The target is the ribonuclease P protein component from Sulfuriferula.

Target sequence: MNIRYTFPRSCRLLKTDEYSSVFNFRCGKTGQYLNIYAKPNIENSSARLGIVVGKKQLRTAVARNLAKRVVRDMFRLHRNELPNLDYIVRINKPFTKDESNVVRNELILLFKKSKRCLDS

Starting binder sequence: PPEGELSPQGVAQLRALVRQMAREVVARYPETPEVRRLKRQAERAQRGDADALLDAKDAFLEWEEAQ

All structures and effects on binding described here are computed, and none has been tested by experiment.

## Round 1: positions 4 and 62

Changing G4->F and E62->R in the binder raises predicted affinity. The loop glycine only grazes target I51 and V52, whereas phenylalanine lies against target T16 and Y19. On helix 3, R62 still rests on target T30 but hydrogen-bonds to the G31 backbone instead. Either change could be responsible, and both enter the parent sequence, the best design so far.

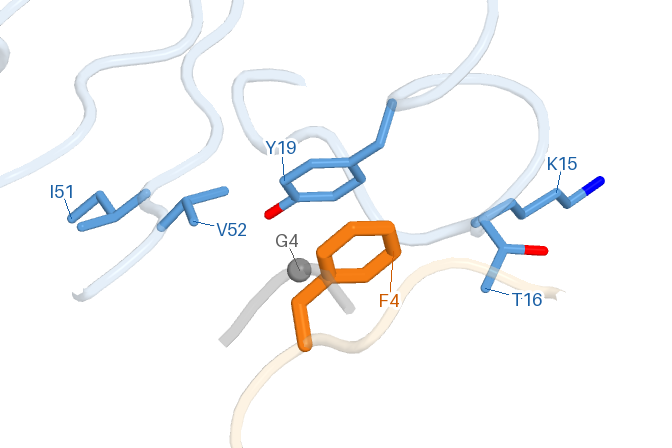
G4->F near target T16, Y19, I51 and V52, with the old side chain gray, the new one orange and target residues blue. Each close-up shows one of several predicted models, with close polar atoms joined by dashes; the text follows the consensus of the predictions, so the two can differ.

## Round 2: position 57

With K57->E in helix 3, predicted affinity is far lower. Lysine hydrogen-bonds to the backbone of target F23 and leans on Y37. The variant cannot be placed reliably on the target, but glutamate plausibly suffers because it cannot donate that bond and brings a carboxylate against aromatic rings. K57 stays.

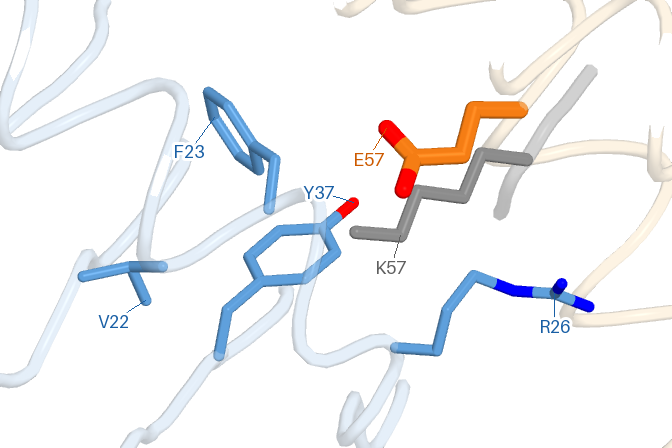
K57->E beside target V22, F23, R26 and Y37.

## Round 3: positions 4 and 7

The loop changes F4->Q and S7->Y lower predicted affinity and are dropped. Glutamine keeps contact with target Y19 and bonds to the target's L14 backbone, but leaves T16. Serine brushes target T16, while tyrosine finds no lasting partner. Lost packing or an exposed ring could each carry a cost.

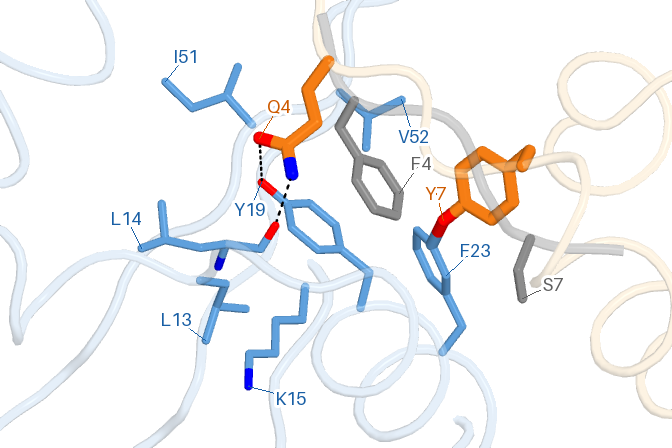
F4->Q and S7->Y with target L14, Y19 and F23.

## Round 4: positions 3 and 55

Predicted affinity falls sharply with E3->D and D55->A, so neither is kept. Loop residue 3 loses its salt bridge to target R64, and residue 55 on helix 3 loses one to target R90. A backbone hydrogen bond from binder D51 to that same R90 also disappears. Pairing with the target's arginines seems valuable, although the two changes cannot be separated.

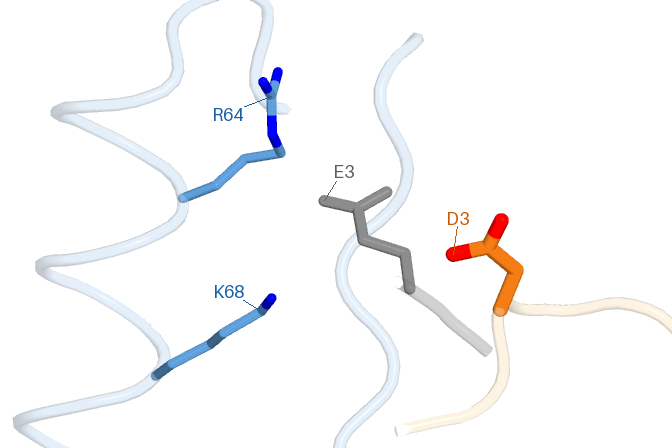
E3->D near target R64 and K68.

## Round 5: position 4

On its own, F4->Y leaves predicted affinity about the same. The ring stays against target Y19 and exchanges T16 for F23. The added hydroxyl appears to offer little, and the parent sequence retains F4.

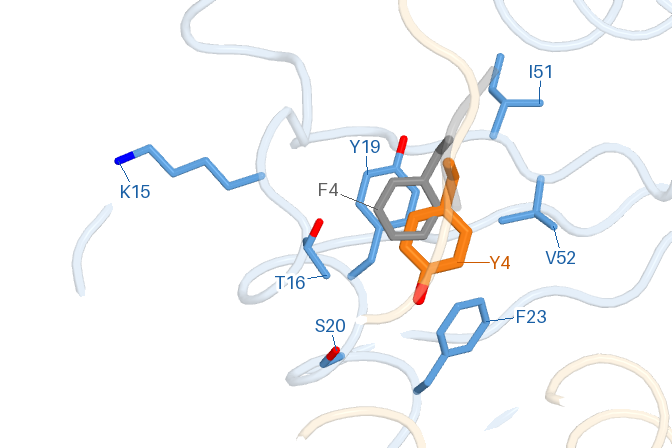
F4->Y among target T16, Y19 and F23.

## Round 6: positions 55 and 58

Combining D55->E and D58->W on helix 3 gives much lower predicted affinity, and both are discarded. In the parent sequence, both aspartates pair with target R90, and D58 also hydrogen-bonds to target N35 and Y37. No dependable model of the new complex emerges, so crowding by tryptophan or a misplaced carboxylate remains conjecture.

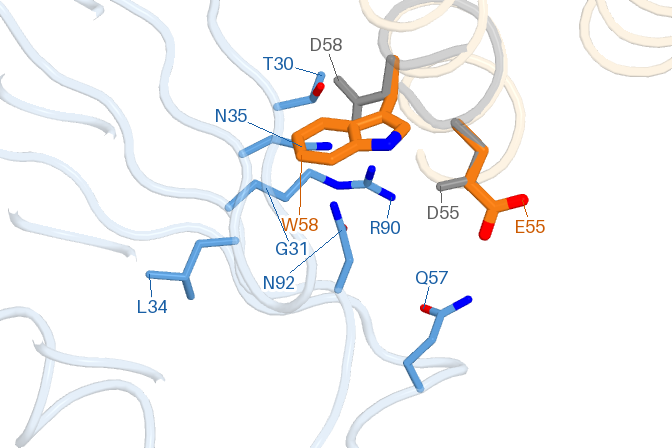
D55->E and D58->W overlaid on the parent's pose, near target T30, N35 and R90.

## Round 7: positions 4 and 55

The pair F4->Y and D55->W has lower predicted affinity and is set aside. Y4 contacts target Y19, F23 and V52. W55 lies across target Q57, R90 and N92 but gives up the salt bridge to R90. Since F4->Y alone is neutral, tryptophan is the likelier cause, suggesting that added bulk does not replace the charge pair.

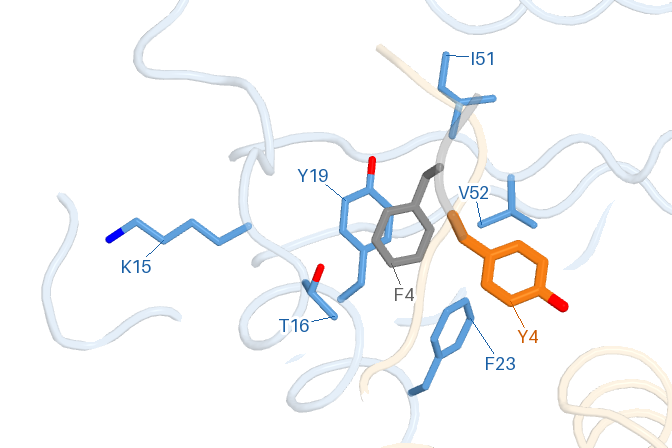
F4->Y beside target Y19, F23 and V52.

## Round 8: positions 14 and 58

Predicted affinity is far lower after L14->Q and D58->V, and the parent sequence stands. L14 on helix 1 only skims target N24, while D58 engages target N35, Y37 and R90. The variant's placement is too uncertain to explain the result, though valine's branched side chain generally suits helices poorly.

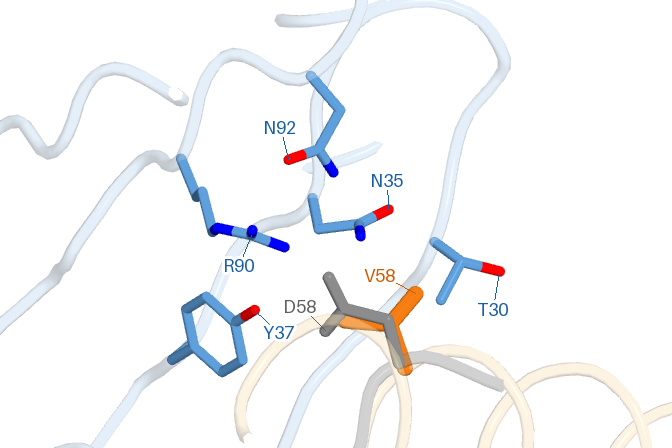
D58->V overlaid on the parent's pose, near target N35, Y37 and R90.

## Round 9: positions 13 and 58

Introducing Q13->D with D58->G lowers predicted affinity. On helix 1, the shorter aspartate loses glutamine's hydrogen bond to target N24. Glycine surrenders the polar links to target N35, Y37 and R90, and may also loosen helix 3. The cost could come from either position, and neither change is retained.

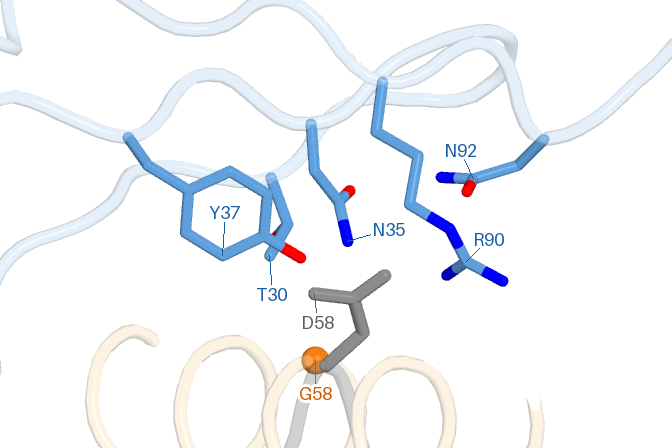
D58->G with target T30, N35, Y37 and R90.

## Round 10: positions 4 and 24

With F4->Y and E24->Q, predicted affinity is essentially unchanged, and the parent sequence remains. Y4 keeps the contact with target Y19, while Q24 on helix 1 loses glutamate's salt bridge to target R26. That bridge appears dispensable, perhaps because water competes for both charges.

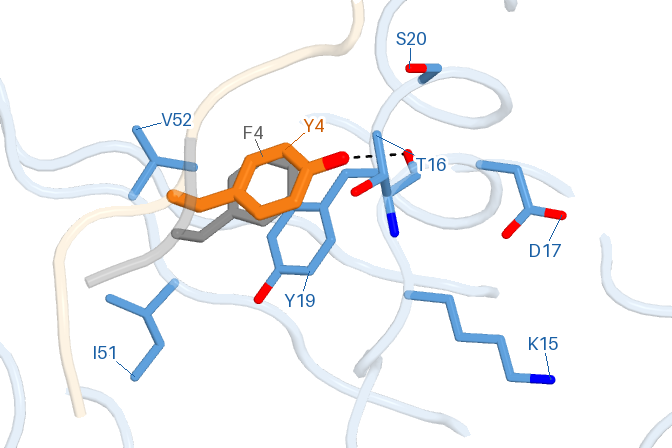
F4->Y near target T16, Y19 and S20.

## Round 11: position 57

The single change K57->Y makes predicted affinity much higher and joins the parent sequence. Tyrosine preserves the hydrogen bond to the target F23 backbone and the contact with Y37, and also packs against F23. A ring bearing a hydrogen-bond donor seems well matched to this aromatic patch. The binder shifts as well, which may contribute: its F4 leaves target Y19 for V53 and K68, forming a hydrogen bond between its own backbone and that of V53.

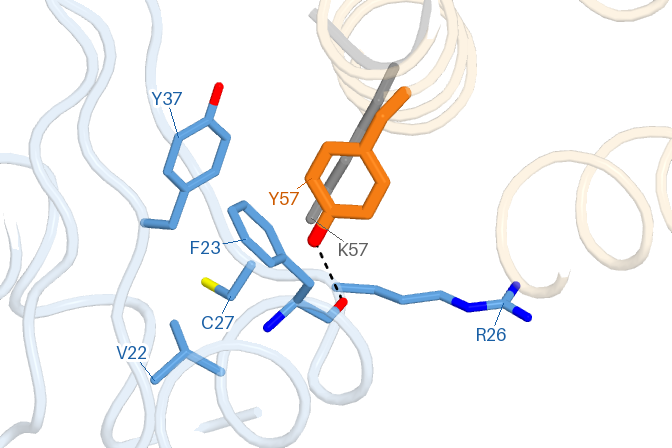
K57->Y beside target F23, R26 and Y37.

## Round 12: positions 4 and 58

Together, F4->G and D58->A yield higher predicted affinity, and both are carried forward. Glycine gives up packing against target I51, V53 and K68 but keeps the backbone bond to V53. Binder E3 gains contacts with target K68, and binder L14 with target F23. Alanine loses the polar links to target N35, Y37 and R90, so these are not essential here. A more adaptable loop or a steadier helix might explain the gain.

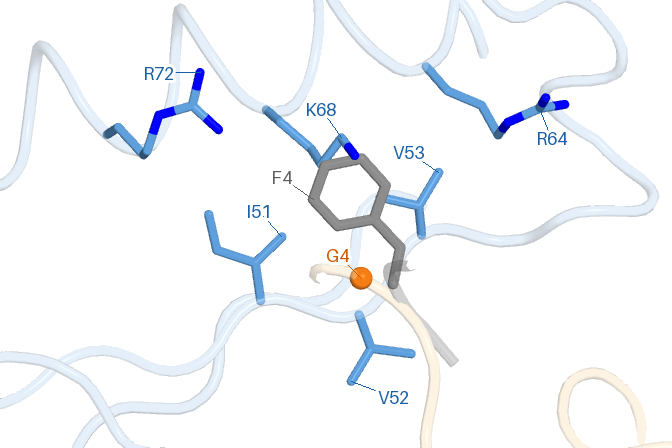
F4->G near target I51, V53 and K68.

## Round 13: positions 9 and 58

Predicted affinity holds roughly level with Q9->M and A58->M, which are not adopted. Either residue at position 9 on helix 1 rests on target T16. M58 reaches target G28, K29, N35 and Y37, well beyond alanine's faint contact. Possibly offsetting this, binder L14 leaves target F23 and binder E65 loses its salt bridge to target R116.

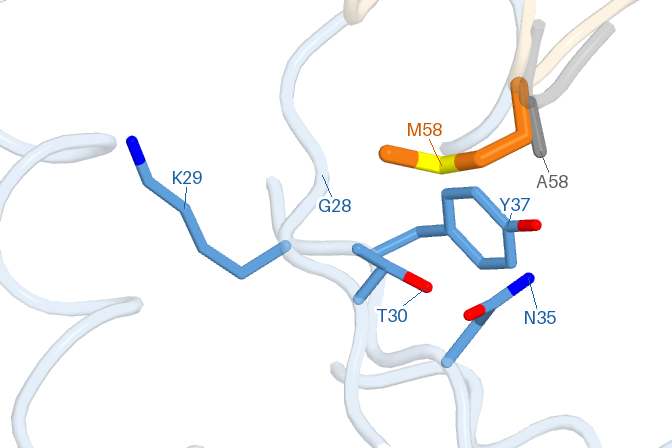
A58->M among target G28, K29, N35 and Y37.

## Round 14: positions 17 and 61

The changes L17->N and L61->I make little difference to predicted affinity and are left out. On helix 1, asparagine trades packing against target F23 and N24 for hydrogen bonds to N24, R26 and the F23 backbone. On helix 3, isoleucine keeps target R26 and Y37 and adds G28. Polar contacts may roughly substitute for nonpolar ones at position 17.

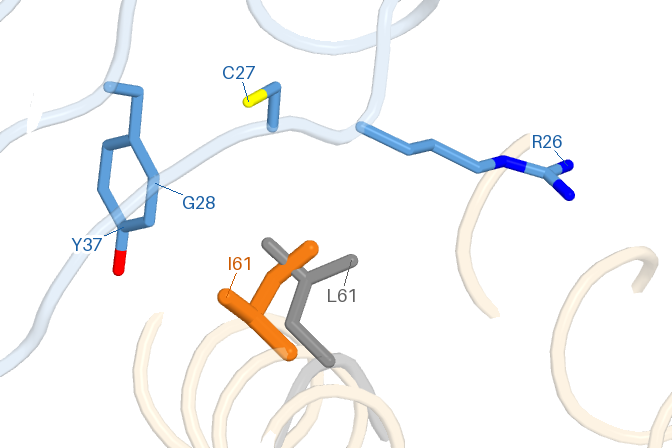
L61->I with target R26, G28 and Y37.

## Round 15: positions 4 and 54

Lower predicted affinity follows G4->I and L54->M, so the parent sequence is kept. Isoleucine loses the backbone bond to target V53, and nearby binder E3, L6 and Q9 also lose interactions. M54 on helix 3 retains target F23 and R90 and adds Y37. The contacts point toward a disturbed loop, without excluding a cost from methionine.

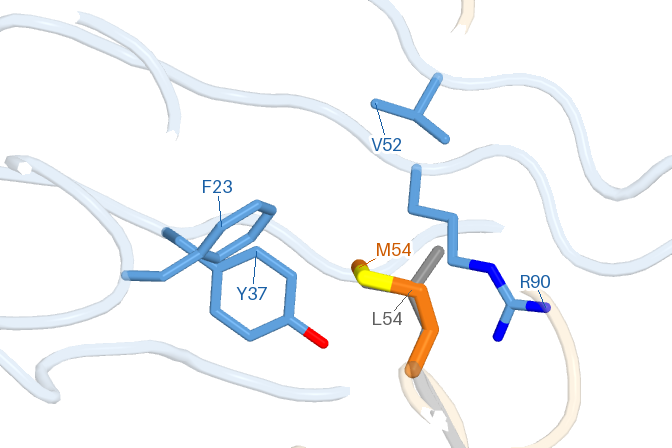
L54->M beside target F23, Y37 and R90.

## Round 16: position 51

After D51->E in helix 3, predicted affinity is about the same. Glutamate preserves contact with target G54 and the hydrogen bonds to the K55 and K56 backbones. It loses the salt bridge to target R90 but packs against K56, which may compensate. D51 remains.

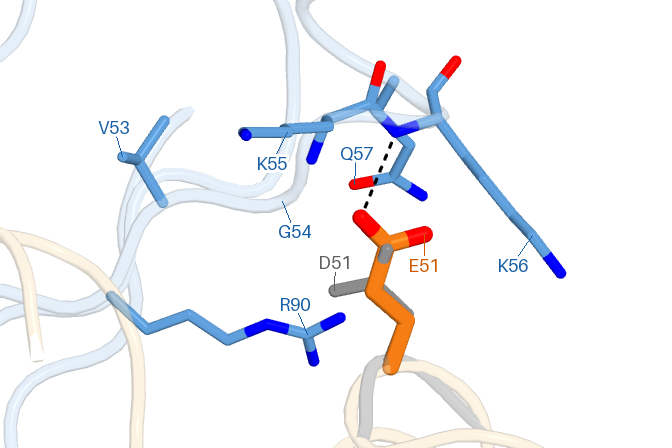
D51->E near target G54, K55, K56 and R90.

## What the predictions favor

The best design comes from round 12. It differs from the start by K57->Y, D58->A and E62->R, and its predicted affinity is far higher, with a confidently modeled interface.

Final binder sequence: PPEGELSPQGVAQLRALVRQMAREVVARYPETPEVRRLKRQAERAQRGDADALLDAYAAFLRWEEAQ

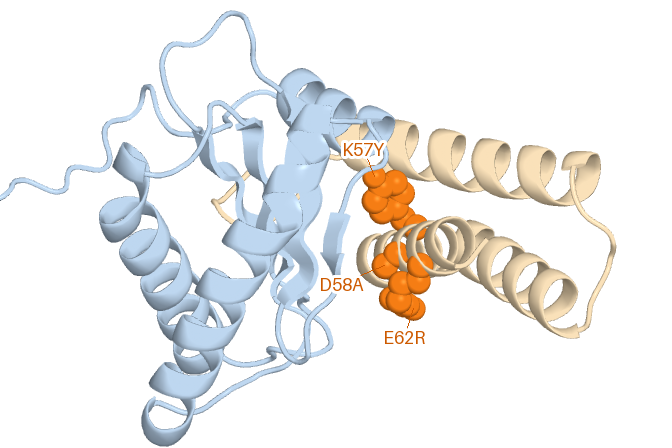
The final complex, with the target pale blue, the binder pale orange and side chains that differ from the start as orange spheres.

The predictions most clearly favor tyrosine at binder position 57, against target F23 and Y37, with binder leucines 6, 14, 17, 54 and 61 around the same patch. They also favor acidic residues facing the target's basic ones: D55 at target R90, aspartate or glutamate at position 51 beside target K55 and K56, and probably E3 near target K68 and R72.

With Y57 present, glycine at position 4 allows backbone pairing with target V53, and position 58 accepts alanine or methionine. Binder R62 rests on target T30, though its own contribution is unresolved, and positions 17 and 24 appear to tolerate amides.

The clearest change to avoid is glutamate at 57. On the less certain evidence of paired changes, the predictions also disfavor alanine or tryptophan at 55, tryptophan, valine or glycine at 58, and glutamine or isoleucine at 4.